Student: The target is a regulator of ribonuclease activity B domain-containing protein from Rheinheimera sp. SA_1, possibly just one domain: MYKINAFIVIYLMFKSCFVTAQGGTIVDELIAENAEVVSRMVADGMNLSIPYEVEFIAVFPTEEAADQVAMLYVVDSKAGNKFKNIETRPGEEGEMELLLVKSMLVTAPGITEFEIQLIERAKMHGGYADGWGVLSE

The starting binder is a nanobody: QVQLVESGGGLVQAGGSLRLSCAASGSFFIRGRRGWYRQAPGKQRELVAAIRRRGHAYYADSVKGRFTLSRDNAKNTVYLQMNSLKPEDTAVYYCNVWGSKSYWGQGTQVTVSS

How does it sit?

Tutor: The structures and binding effects are all computed estimates, with no experiment to confirm them. Numbering is sequential along each chain. In the binder's CDR1 loop, F29 and R31 pair backbone to backbone with target V134 and W132. In CDR2, R52 forms salt bridges with target E95, E97 and D130, and R53 with target E33 and E115. CDR3 meets target E55, R89, E97 and L135.

Student: What happens with binder mutations F29M, I30R and Y58Q? The original side chains touch target V37, L135 and E93, respectively.

Tutor: The mutant ranks about the same, so the parent sequence stays. M29 reaches target V37, R40 and M41 but loses the backbone bond, R30 makes little contact, and Q58 still meets target E93. Gains and losses may cancel.

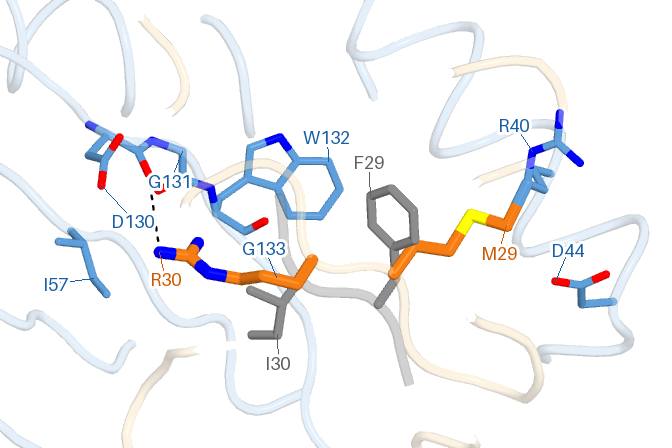
F29M and I30R, with old side chains gray and new ones orange, near target R40, D44 and W132 in blue. Only one of the repeated predictions is pictured each time, with dashes for its possible hydrogen bonds; some don't hold up in repeat predictions, and the text doesn't count them.

Student: What about F29Y with G32L? Binder F29 rests on target V37, while G32 only grazes target D130, G131 and W132.

Tutor: Predicted affinity is higher, and this becomes the parent sequence. Y29 keeps the backbone pairing, lies against target V37, R40 and M41, and hydrogen-bonds to D44 and the R40 backbone. L32 covers target I57, W132 and G133, plausibly filling space that glycine leaves empty. Either mutation could be responsible.

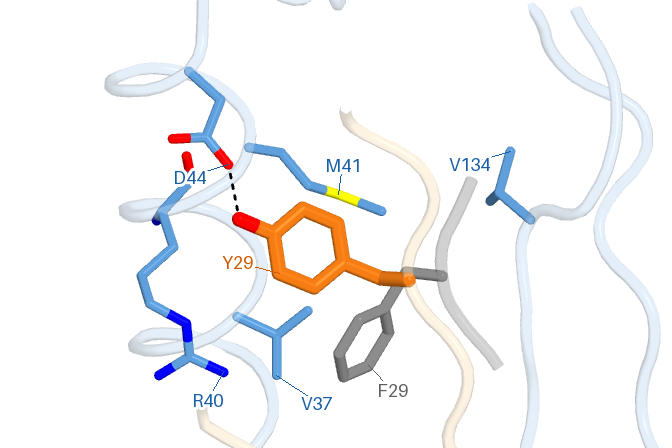
F29Y beside target V37, R40, M41, D44 and V134.

Student: Binder F28 now lies along target L135, S136 and E137. How does F28L do?

Tutor: It ranks worse. Leucine reaches only target L135, and binder V2 loses its backbone bond to that residue. The broader ring probably supports the target's tail better.

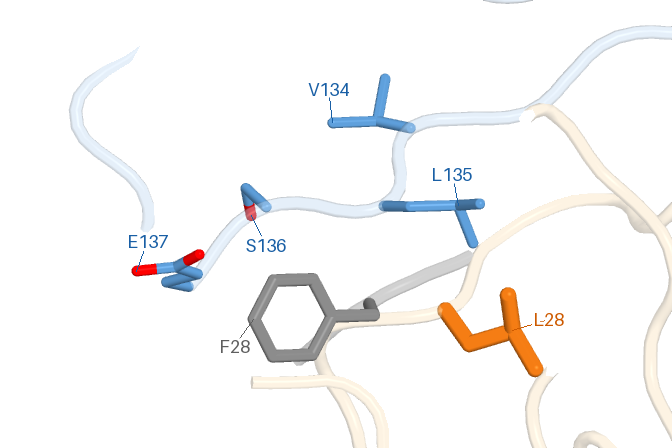
F28L beside target V134 through E137.

Student: And F28L with S100G? Binder S100 hydrogen-bonds to target E55 through both backbone and side chain.

Tutor: That pair is inferior by the score. L28 again touches only target L135, and G100 retains just the backbone bond to target E55. Since F28L ranks worse alone, glycine's share is unclear.

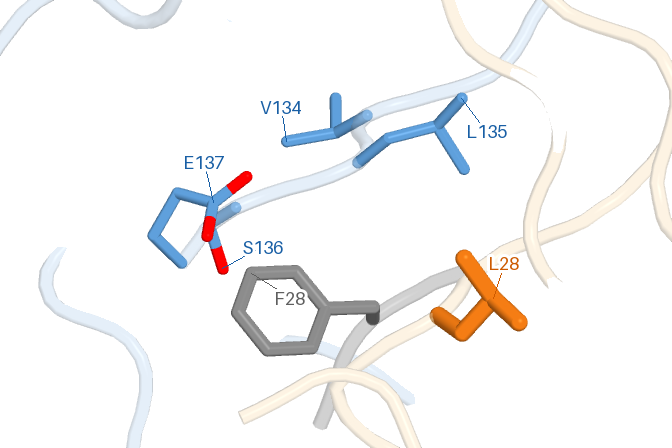
F28L with target V134, L135, S136 and E137.

Student: Take L32I with S100T, where binder L32 covers target I57, W132 and G133, and S100 holds target E55.

Tutor: Predicted affinity is lower. I32 trades target G133 for E55, while T100 keeps both hydrogen bonds and adds target L99 and L135. However, binder V2 and F28 lose target L135. The beta-branched side chains may nudge the loops out of place.

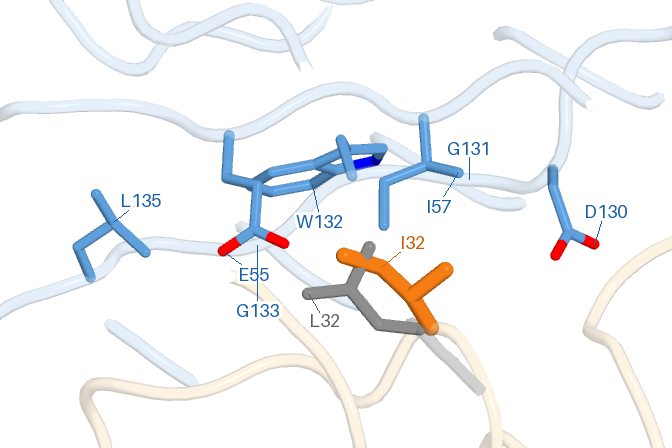
L32I among target E55, I57, W132 and G133.

Student: How about I30L and R53K? Binder I30 touches target L135, and R53 meets target E33, D130 and G131.

Tutor: This mutant ranks worse. Lysine preserves those contacts and adds a salt bridge to target E115, but the new leucine leaves target L135, and binder F28 slips off target S136 and E137. A looser hold on the tail may outweigh the extra charge pair.

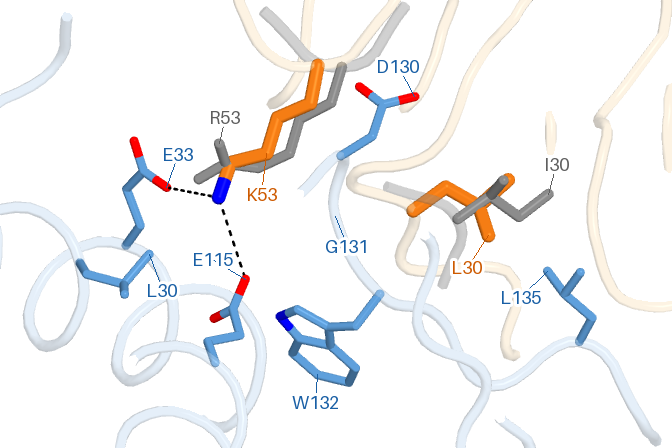
R53K and I30L near target E33, E115, D130 and L135.

Student: What does S100A alone do, given the serine's two bonds to target E55?

Tutor: By the score, it is inferior. Alanine still touches target E55 and keeps the backbone bond, but cannot make the side-chain bond. That suggests the hydroxyl is useful against this carboxylate.

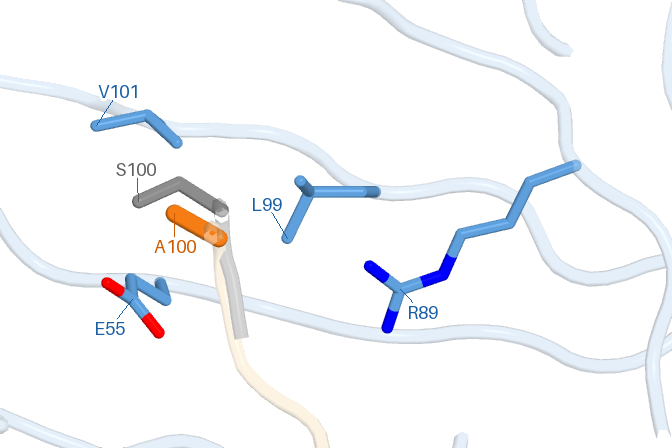
S100A near target E55, R89, L99 and V101.

Student: Suppose F28W, L32I and S100P come together, replacing residues on the target's tail, its I57 patch and its E55, respectively.

Tutor: The combination ranks worse, and the pose shifts. W28 takes over target V37, R40 and the V134 backbone bond, displacing binder Y29. I32 pairs with the target D130 backbone, while P100 touches target E55 without hydrogen-bonding to it. The rearrangement obscures each mutation's cost.

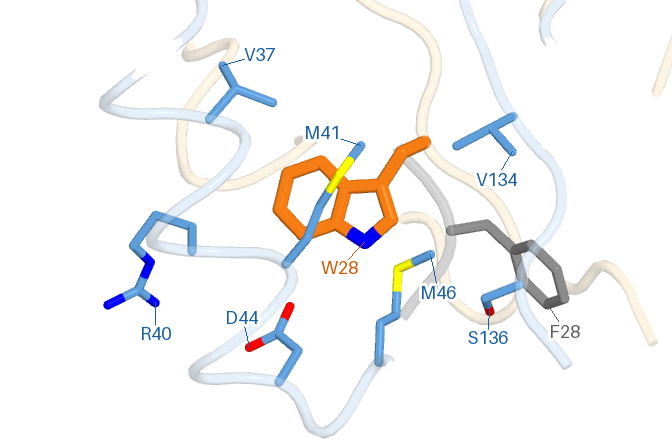
F28W near target V37, R40, M41 and V134.

Student: What of L32F, A57P and W98R? Binder L32 covers the I57 patch, A57 has no stable contact, and W98 bonds to target R89 through its backbone.

Tutor: This mutant is superior by the score and becomes the parent sequence. F32 spreads across target I57 and D130 through G133, and P57 stays off the target. R98 keeps the backbone bond and adds a hydrogen bond to the target P90 backbone, despite sitting near positive R89. Fuller packing by F32 is a plausible reason, but no mutation is isolated.

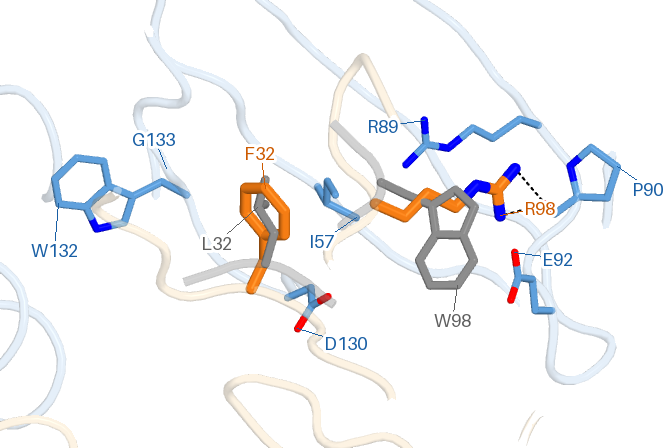
L32F and W98R near target I57, R89, P90 and W132.

Student: And R33E with R98K? Binder R33 forms salt bridges with target E92 and E93, while R98 meets target R89 and P90.

Tutor: Here predicted affinity is lower. K98 gains a salt bridge to target E97, but the new glutamate loses both of arginine's bridges and sits near that same E97. Adding negative charge to this acidic region is the likely problem.

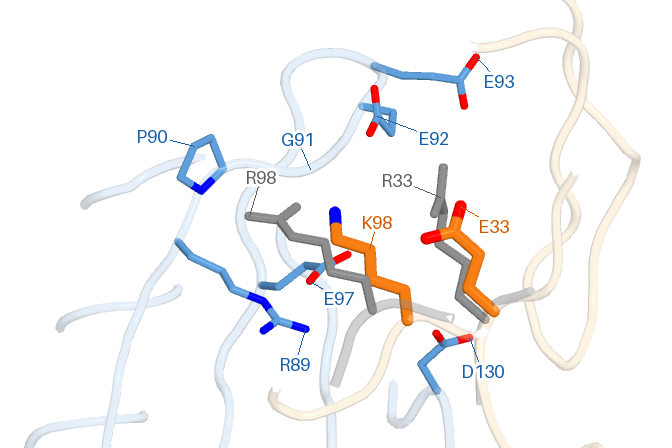
R98K and R33E near target R89, E92, E93 and E97.

Student: How do Y29F and I30K fare? Binder Y29 contacts target V37, R40, M41, D44, M46 and V134, and I30 rests on target L135.

Tutor: They rank worse. K30 moves to target V37 and forms a salt bridge with target E36, F29 is left with only glancing contacts, and binder R31 loses its backbone pairing. The lysine may pull CDR1 out of register.

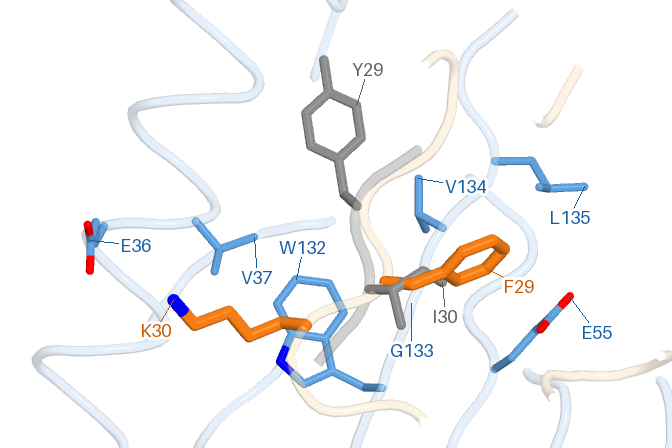
Y29F and I30K near target E36, V37, W132 and L135.

Student: Consider R31N, F32A and R34M. Binder R31 touches target V37 and pairs with W132, F32 covers the I57 patch, and R34 has no lasting contact.

Tutor: The result is inferior by the score. N31 keeps the backbone pairing and M34 stays out of contact, but A32 merely brushes target D130. Removing the ring probably leaves a gap, though the other mutations may contribute.

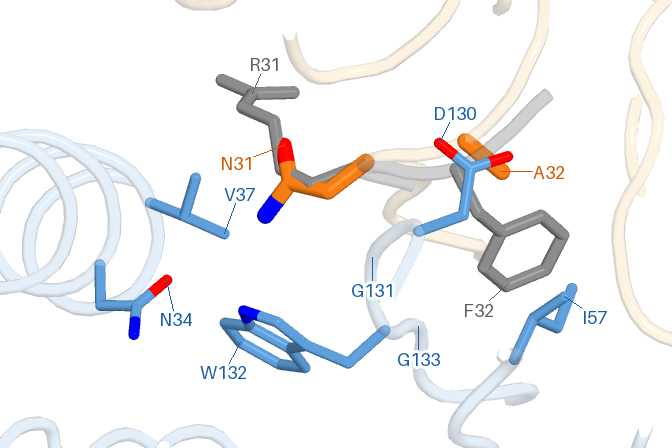
R31N and F32A near target V37, I57, D130 and W132.

Student: What about Y29F alone? The tyrosine lies on the target helix around M41 and hydrogen-bonds to D44.

Tutor: It ranks better and becomes the parent sequence. F29 gives up target D44 but nestles against V37, M41 and W132, keeping the V134 backbone bond. Binder V2 also regains its bond to target L135. A plain ring seems to suit this hydrophobic spot, which points to I30K as the trouble in the earlier pair.

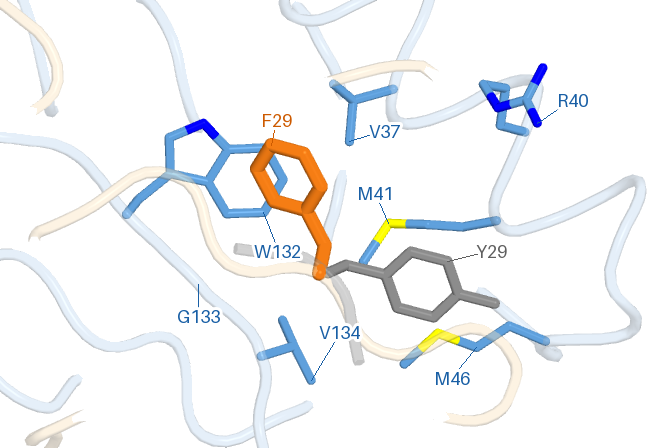
Y29F among target V37, M41, W132 and V134.

Student: What follows from R52M, R98N and Y103F? Binder R52 bridges target E95, E97 and D130, R98 meets target R89 and P90, and Y103 touches target L135.

Tutor: Predicted affinity is far lower. M52 has no stable contact and N98 hardly reaches target R89, while F103 keeps target L135. Losing the salt bridges is probably the main cost, although it is not tested separately.

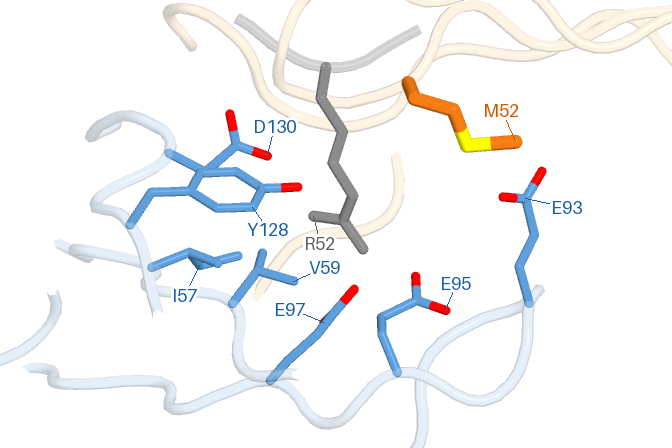
R52M near target V59, E95, E97, Y128 and D130.

Student: And F32Y with Y103T? Binder F32 now touches target E55, I57, D130, G131, W132 and L135, and Y103 also leans on L135.

Tutor: That mutant ranks far worse. Y32 retains most of the packing and hydrogen-bonds to the backbones of target E55 and G133. But T103 loses target L135, as do binder F28 and V97, and the V2 backbone bond goes too. The cluster around target L135 appears to unravel, whether from the smaller threonine, the added hydroxyl at 32, or both.

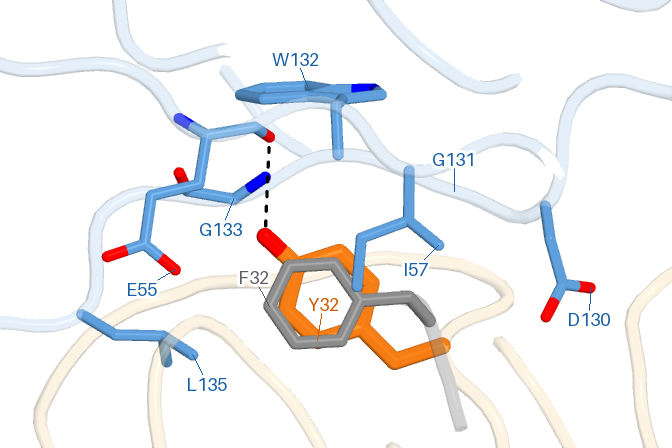
F32Y among target E55, I57, W132, G133 and L135.

Student: Which design ranks best overall?

Tutor: The parent sequence carrying G32F, A57P and W98R relative to the start, with position 29 back to phenylalanine. It ranks far better than the starting design, and its interface is predicted with confidence: QVQLVESGGGLVQAGGSLRLSCAASGSFFIRFRRGWYRQAPGKQRELVAAIRRRGHPYYADSVKGRFTLSRDNAKNTVYLQMNSLKPEDTAVYYCNVRGSKSYWGQGTQVTVSS

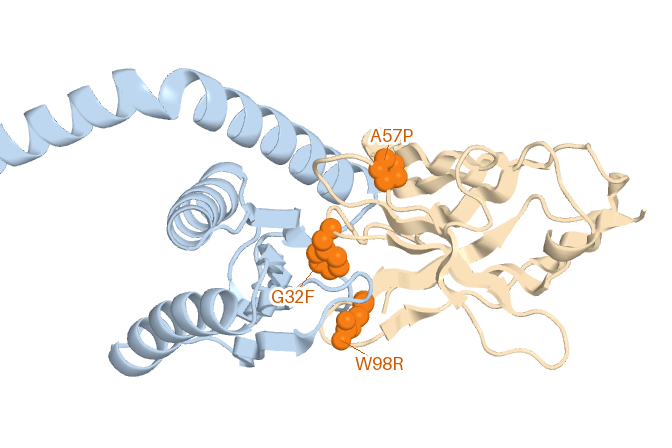
The final complex, with the target pale blue, the binder pale orange and side chains that differ from the start as orange spheres.

Student: So what does this target want from a binder?

Tutor: The predictions favor a CDR1 that pairs with the backbone of target W132 and V134 and covers the surrounding hydrophobic surface: binder F28 along the tail, F29 against target V37 and M41, and F32 over target I57. Binder V2, I30 and Y103 help enclose target L135.

They also favor positive side chains at binder 33, 52 and 53, facing the target's acidic residues, and serine at 100 for target E55. Binder P57 and R98 are carried along without separate evidence of benefit.

The clearest things to avoid are leucine at binder 28, a hydroxyl on the ring at 29, and losing the hydroxyl at 100. Combined mutations also argue against shrinking 32 or 103, lysine at 30, and removing the positive charge at 33 or 52. In these models, a new salt bridge or hydrogen bond seldom makes up for disturbed packing and backbone pairing.